Scientist: The target is a type 11 methyltransferase from Cytophagales: MEISKAAELIRFNFPDEIQLWADLGCGSGTFTYALATHLSANSTIYAMDLTSNQLVDSYANVSIEFIQSDFTSGIQLLPELHGVLMANSLHFMEDKRVFLSQLKMKLTSGRRQLLLVEYDTDNGNAWVPFPVSYSSLQKLMAIVGCIKLEKIGEMPSAYQGSMYAALISF

The starting design is a 78-residue minibinder: MSEELVEEYEDFLEDLRKAVAYLIKKGKEEEVEKVVVEAMKNFFDEVDAKYDKETRVTRIRFKKGDEEAEVEFPKVKV

Modelled complex:
């Protein structure tokens, strides 16, 4: 997926103040760079993945700090955040309620936002073990608690129907 | 090796890489090769996956028609 396409999928009215965000399960960094194009200059993204990936340390005047870590424990080492991005990574969490409650406590600044990109299905497979459709996300967030949940984008997937982008405010 | 074949499936390969890392982190290393073959067999004519337990690197060779490709998933931190 091209960075410009990823950036359009996750686009919303981003704050124009300096931001601290994490990208949990960043992979090769496509969505890390997409997020960077939206954040104010001198913002920072903490990009985490289990594999050793080569991300640039600056993109679109945003600092990128790559951390090779399991994000379920590694997020505890980060400063207080304005936002979190999870692109195709929440579906590895079987117990999403506990994880999202922990993540919610790390979001203490600004609008306290979570950006999700996931497949819009509840049918799992070998590489998407714990999927979360948008409908299931609505039910999950009613239990976890949030101020607002909004679907901000959709796109077809060549391999699994469609993907959605959701914005959650706590 | 076919760069076009890799690019055509790059989003799928990225998701598969994350799934492999998850298995390794959960101590299910013995399942990695089976899961890779199972995920890929619906798209490709031949799939060979090798997981190196010492390096935690996964190498995958796959074919579709006359095109053949190989990818390497990098070392996973546990």
């Amino acid at each position: 997926m091209e960075i410009s396409k990823a950036a359009e999928l996750i686009r919303f009215n981003f704050p124009d103040e300096i931001q601290l965000w994490a990208d949990l399960g960043c992979g090769s960094g496509t969505f890390t760079y997409a997020l960077a194009t939206h954040l104010s200059a001198n913002s920072t993204i903490y990009a985490m993945d289990l594999t050793s990936n080569q991300l640039v340390d600056s993109y679109a005047n945003v600092s990128i700090e790559f951390i090779q870590s399991d994000f379920t424990s590694g997020i505890q080492l980060l400063p207080e955040l304005h936002g979190v991005l999870m692109a195709n990574s929440l579906h590895f969490m079987e117990d999403k309620r506990v994880f999202l409650s922990q993540l919610k406590m790390k979001l203490t600044s600004g609008r306290r936002q979570l950006l999700l990109v996931e497949y819009d299905t509840d049918n799992g497979n070998a590489w998407v073990p714990f999927p979360v459709s948008y409908s299931s996300l609505q039910k999950l967030m009613a239990i976890v608690g949030c101020i607002k949940l909004e679907k901000i984008g959709e796109m077809p997937s060549a391999y699994q129907g469609s993907m959605y982008a959701a914005l959650i405010s706590f | 090796m076919s760069e076009e074949l890799v690019e055509e499936y790059e989003d799928f390969l990225e998701d598969l890489r994350k799934a492999v890392a998850y298995l390794i982190k959960k101590g299910k290393e013995e399942e990695v090769e089976k899961v890779v073959v199972e995920a890929m067999k619906n798209f490709f004519d031949e799939v060979d996956a090798k997981y190196d337990k010492e390096t935690r690197v996964t190498r995958i060779r796959f074919k579709k028609g006359d095109e053949e490709a190989e990818v390497e998933f990098p070392k996973v931190k546990v």

Where do they meet?

Colleague: The binder's first helix lies across target loops carrying Met1, Gly25 to Ser28, Leu50, Trp127 and Tyr159, and also reaches Ala87, Phe92 and Tyr119. Its second helix touches target Ala126, Trp127 and Tyr159, while its tail runs beside target Leu50, Thr51 and Gln68. These structures and all changes in binding are computed predictions, not measurements.

Scientist: What does the binder substitution Pro74Gly do?

Colleague: The modelled interaction gets stronger, and Gly74 is kept. Proline in this tail loop rests against target Thr51, whereas glycine only grazes Thr51 and Ser52. However, binder Lys75 gains a backbone hydrogen bond with target Ser52, and binder Asp15 meets target Trp127. A more flexible tail may let the backbones align.

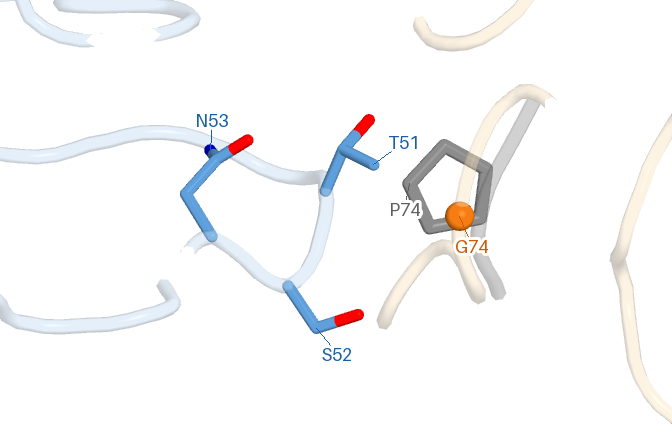
Pro74Gly beside target Thr51, Ser52 and Asn53, with the old residue gray, the new one orange and the target blue. Throughout, dashed lines are the polar contacts of just the one model drawn; the text goes by what most predictions agree on, which may be fewer bonds.

Scientist: Building on that, what about Glu14Leu + Lys25Tyr?

Colleague: The model makes this far less likely to bind. In the first helix, Leu14 loses glutamate's hydrogen bond to the target's Ser28 backbone, and Tyr25 replaces a salt bridge to target Asp70 with a hydrogen bond. Binder Arg17 also lets go of target Asp49 and Thr51. The lost polar contacts may be responsible, but neither substitution is isolated.

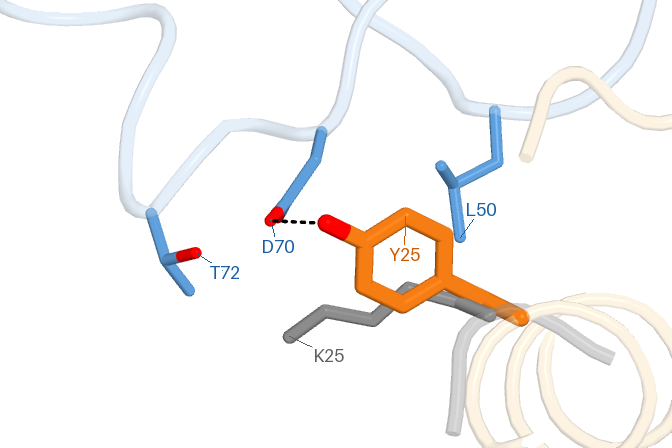
Lys25Tyr near target Leu50, Asp70 and Thr72.

Scientist: And Glu10Asp + Asp15His?

Colleague: The calculation disfavors the pair. Asp10 preserves the hydrogen bond to the target's Met1 backbone. His15 still bonds to target Tyr119 and adds Asn88 and Tyr159, though it leaves Trp127, and binder Val35 loses target Ala126. The contacts don't clearly explain the decline.

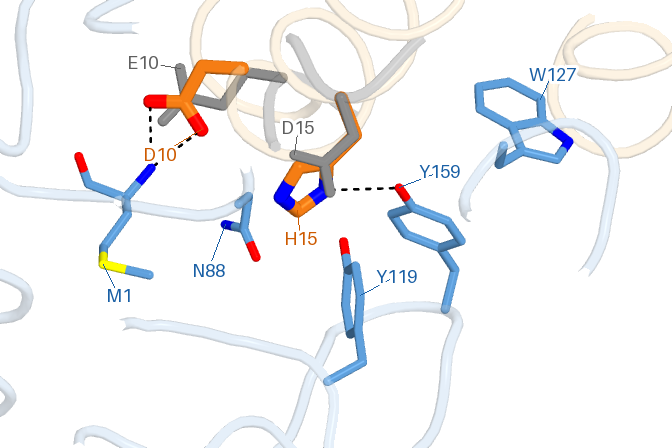
Glu10Asp + Asp15His among target Met1, Asn88, Tyr119, Trp127 and Tyr159.

Scientist: How does Ala19Pro fare?

Colleague: The modelled interaction gets much weaker. Proline touches target Phe92 and Trp127 as alanine does, but binder Glu10, Phe12 and Asp15 lose contacts with target Met1, Trp127 and Tyr119, respectively. Proline lacks the backbone hydrogen that a helix relies on, so it probably distorts the main binding helix.

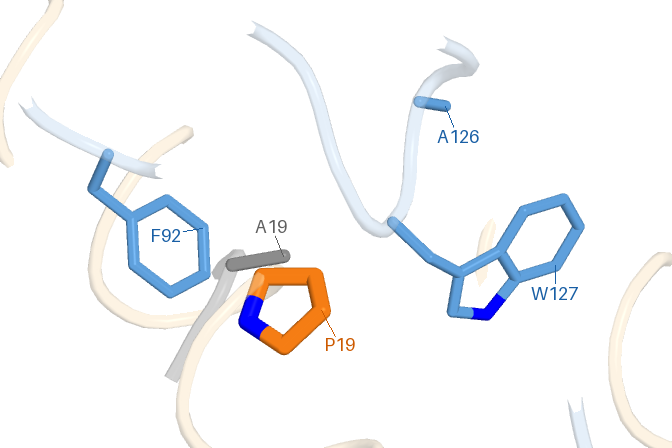
Ala19Pro beside target Phe92, Ala126 and Trp127.

Scientist: What happens with Ala21Val + Lys77Val?

Colleague: Binding is less likely, by the model. Val21 keeps the helix against target Leu50. In the tail, Val77 retains the backbone pairing with Leu50 but loses lysine's hydrogen bond to the target's Gln68 backbone. That loss could matter, as could valine's poorer fit to a helix.

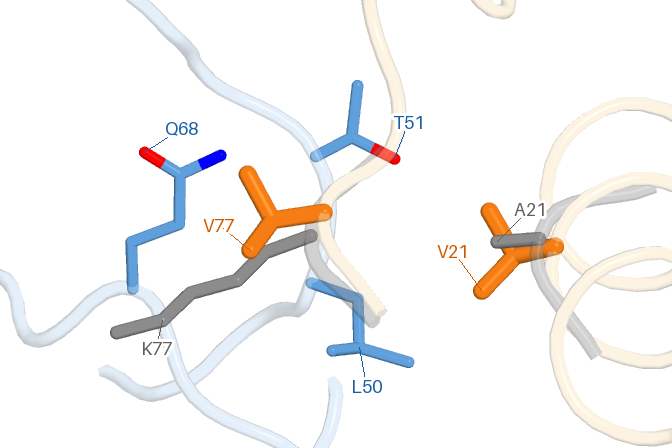
Ala21Val + Lys77Val with target Leu50, Thr51 and Gln68.

Scientist: What about Glu10Pro + Lys18Gln?

Colleague: This weakens the modelled interaction. Pro10 gives up the hydrogen bond to target Met1. Gln18 still lies against target Phe92, but lysine's bonds to the target backbone at Gly25 and Ala87 disappear. Backbone carbonyls suit a positively charged amine, although the proline may share the blame.

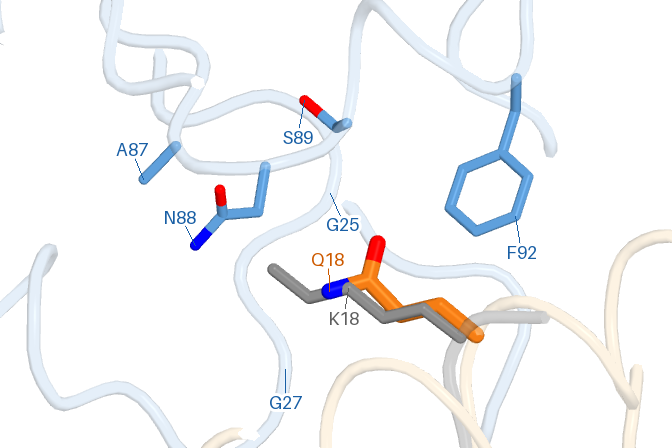
Lys18Gln near target Gly25, Ala87 and Phe92.

Scientist: In the second helix, what does Phe43His do?

Colleague: Predicted binding is about the same, so Phe43 stays. Phenylalanine leans on target Tyr159, which histidine hardly reaches, and some first-helix contacts with target Trp127 and Asp49 also go. This suggests that close contact at position 43 is dispensable.

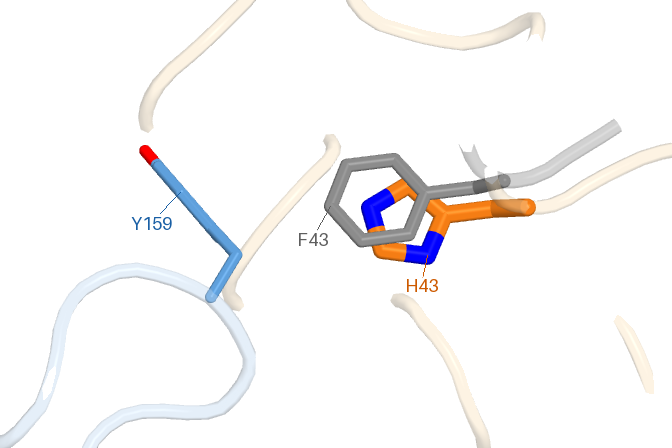
Phe43His beside target Tyr159.

Scientist: And Lys18Leu alone?

Colleague: It is disfavored by the calculation. Leucine touches target Ser89 and Phe92, but its side chain cannot hydrogen-bond to Gly25 or Ala87. Both replacements at position 18 keep Phe92 and lose those bonds, which points to lysine's charged tip as the useful part.

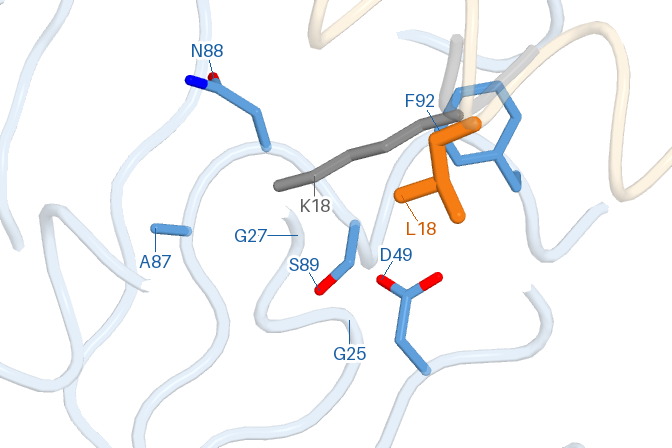
Lys18Leu among target Gly25, Ala87, Ser89 and Phe92.

Scientist: What comes of Arg17Asp?

Colleague: The modelled interaction gets weaker. Arginine reaches from the first helix to form a salt bridge with target Asp49 and a hydrogen bond with Thr51. The shorter aspartate makes neither, and its negative charge may be repelled by Asp49.

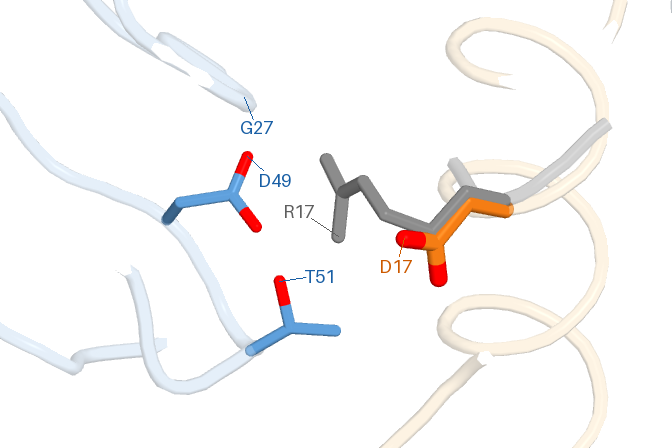
Arg17Asp near target Gly27, Asp49 and Thr51.

Scientist: How about combining Glu14Leu + Ala21Val?

Colleague: By the model, that design is far less likely to bind. The original residues touch target Gly27, Ser28 and Leu50, but the variant cannot be placed reliably, so its contacts are unknown. Both trials containing Leu14 fall sharply, which casts suspicion on it without isolating it.

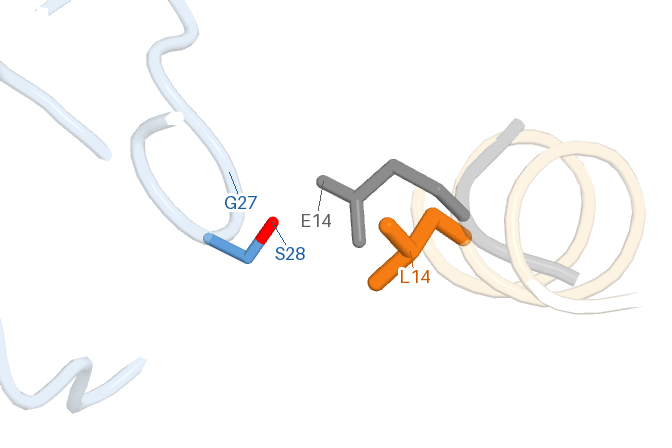
Glu14Leu with target Gly27 and Ser28.

Scientist: What does Ala19Leu do?

Colleague: The calculation is essentially indifferent, and Ala19 remains. Leucine keeps target Trp127 but loses Phe92, while binder Leu16 gains Trp127 and binder Val35 leaves target Ala126. Since a larger residue is tolerated, proline's problem here was probably its backbone.

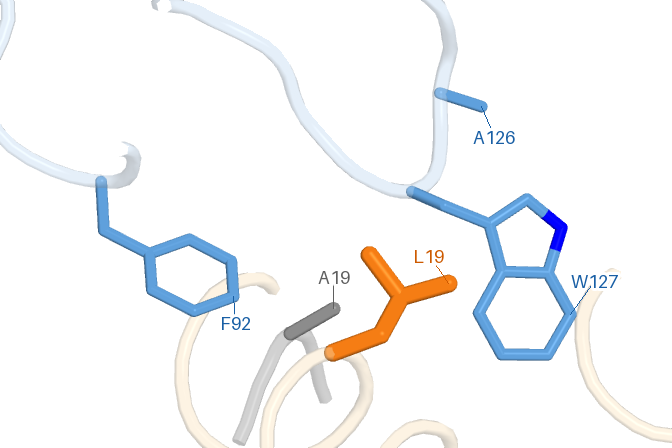
Ala19Leu beside target Phe92, Ala126 and Trp127.

Scientist: And Glu8Asp?

Colleague: The modelled interaction holds level, so it isn't adopted. Glu8, early in the first helix, has no consistent target partner. Asp8 gains a backbone hydrogen bond to target Tyr159, with no evident benefit.

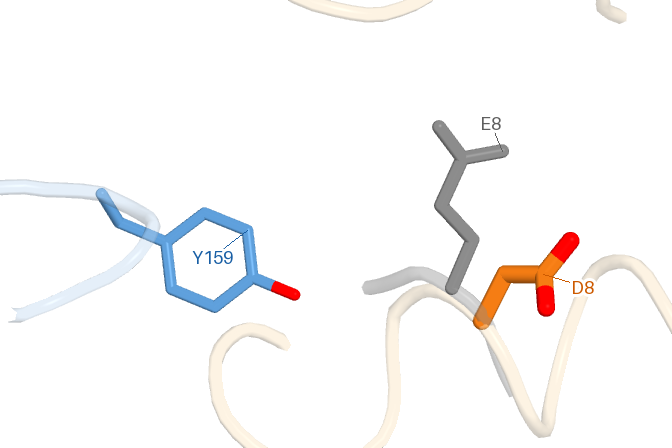
Glu8Asp near target Tyr159.

Scientist: How does Val20Ala + Lys25Leu compare?

Colleague: The calculation favors it, making this the best design so far. Position 20 has no lasting target contact either way. Leu25 stays against target Leu50 and Asp70 without lysine's salt bridge. Leucine may suit the nonpolar Leu50, and alanine may stabilize the helix, but their contributions can't be separated.

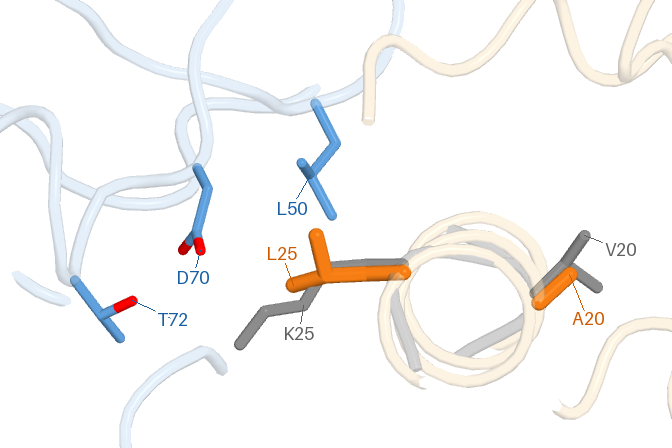
Val20Ala + Lys25Leu with target Leu50, Asp70 and Thr72.

Scientist: From there, what about Val36Leu + Val71Ile?

Colleague: Predicted binding hardly moves, and both valines stay. These positions, in the second helix and third strand, make no regular contact with the target before or after. Binder Leu16 gains target Trp127 to little apparent effect.

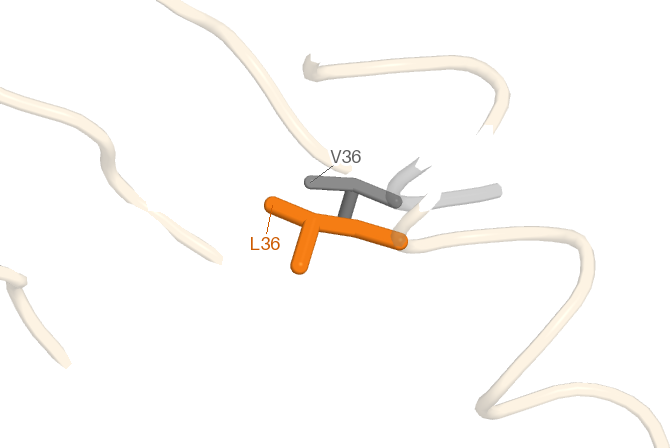
Val36Leu, with no target residue close enough to draw.

Scientist: And Glu10Gln + Asp11Glu?

Colleague: The model rates binding as less likely. Both original residues hydrogen-bond to the target's Met1 backbone, and neither replacement does. Gln10 only brushes target Ser28 and Thr30, while Glu11 lies against target Tyr159 and Met163. Those contacts apparently don't compensate for releasing Met1.

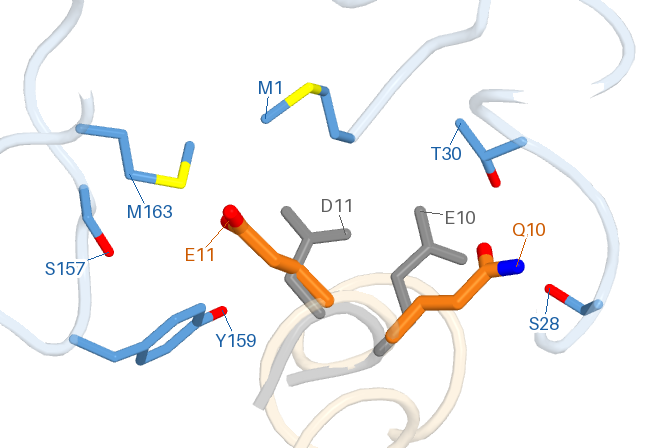
Glu10Gln + Asp11Glu among target Met1, Ser28, Thr30, Tyr159 and Met163.

Scientist: What happens with Glu10Leu + Glu14Asp?

Colleague: The modelled interaction weakens. Leu10 loses target Met1. Asp14 leaves target Gly27 but keeps the bond to the Ser28 backbone and adds one to its side chain. Losing Met1 is a plausible cause, though shortening residue 14 may contribute.

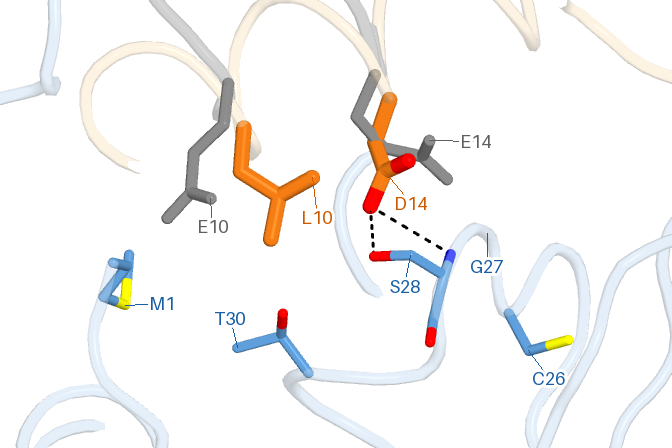
Glu10Leu + Glu14Asp near target Met1, Gly27 and Ser28.

Scientist: What does Phe12Leu do?

Colleague: It makes binding more likely, by the model, and is carried forward. Phenylalanine touches target Trp127 and Tyr159, and leucine keeps only Tyr159. Meanwhile, binder Glu10 settles against target Met1, and binder Glu14 adds a hydrogen bond to target Ser28. The smaller side chain may let the first helix seat better.

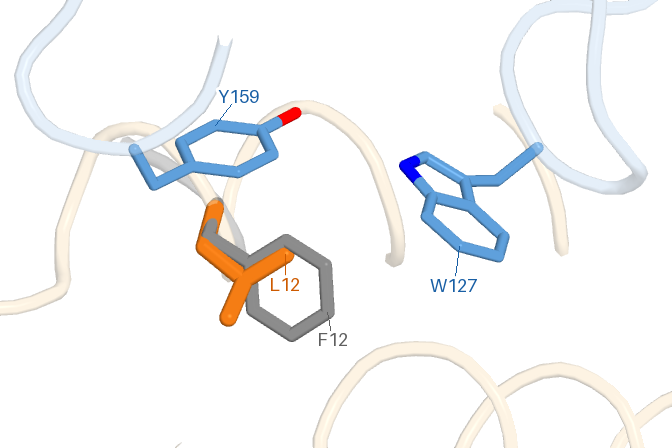
Phe12Leu beside target Trp127 and Tyr159.

Scientist: And Leu25Lys + Gly74Asn?

Colleague: That pair is disfavored by the calculation. Lys25 restores the salt bridge to target Asp70. Asn74 hydrogen-bonds to the backbone of target Ser52, which glycine only skims, but binder Lys75 loses a bond to that serine. Binder Glu14 and Arg17 also lose close contact with target Ser28 and Thr51. Either substitution could be responsible.

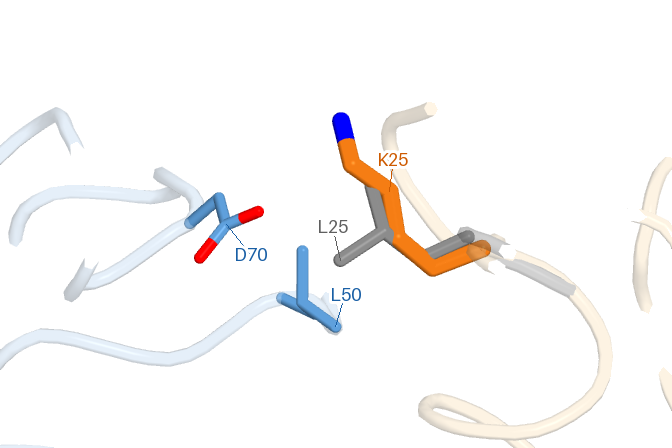
Leu25Lys near target Leu50 and Asp70.

Scientist: Which design is best overall?

Colleague: The one carrying Phe12Leu + Val20Ala + Lys25Leu + Pro74Gly: MSEELVEEYEDLLEDLRKAAAYLILKGKEEEVEKVVVEAMKNFFDEVDAKYDKETRVTRIRFKKGDEEAEVEFGKVKV

Its modelled interaction is much stronger than the starting design's, and its interface is predicted with confidence.

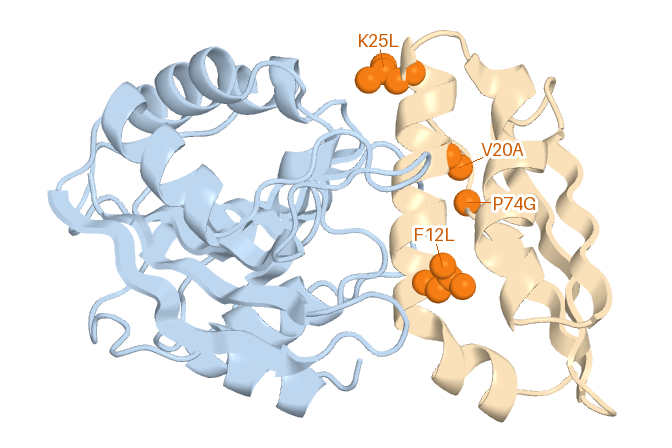
The final complex, with the target pale blue, the binder pale orange and the substituted side chains as orange spheres.

Scientist: So what does this target want from a binder?

Colleague: The predictions favor a helix that offers polar side chains to exposed target backbone: acidic Glu10 and Asp11 for target Met1, Glu14 for target Ser28, and positive Lys18 for target Gly25 and Ala87. They also favor keeping Asp15 by target Tyr119 and Arg17 by target Thr51. Of these, only Lys18 and Arg17 are tested individually.

Nonpolar contacts accompany them: binder Leu12 against target Tyr159, Ala19 against target Phe92 and Trp127, and Ala21 and Leu25 against target Leu50, with Leu25 favored alongside Ala20. In the tail, the calculations prefer flexible Gly74, with Lys75 and Lys77 pairing with the target backbone.

They argue against proline within the binding helix, a negative charge at position 17, and giving up the hydrogen bonds at positions 10, 11, 14 and 18. An added hydrogen bond or salt bridge is no guarantee of stronger predicted binding.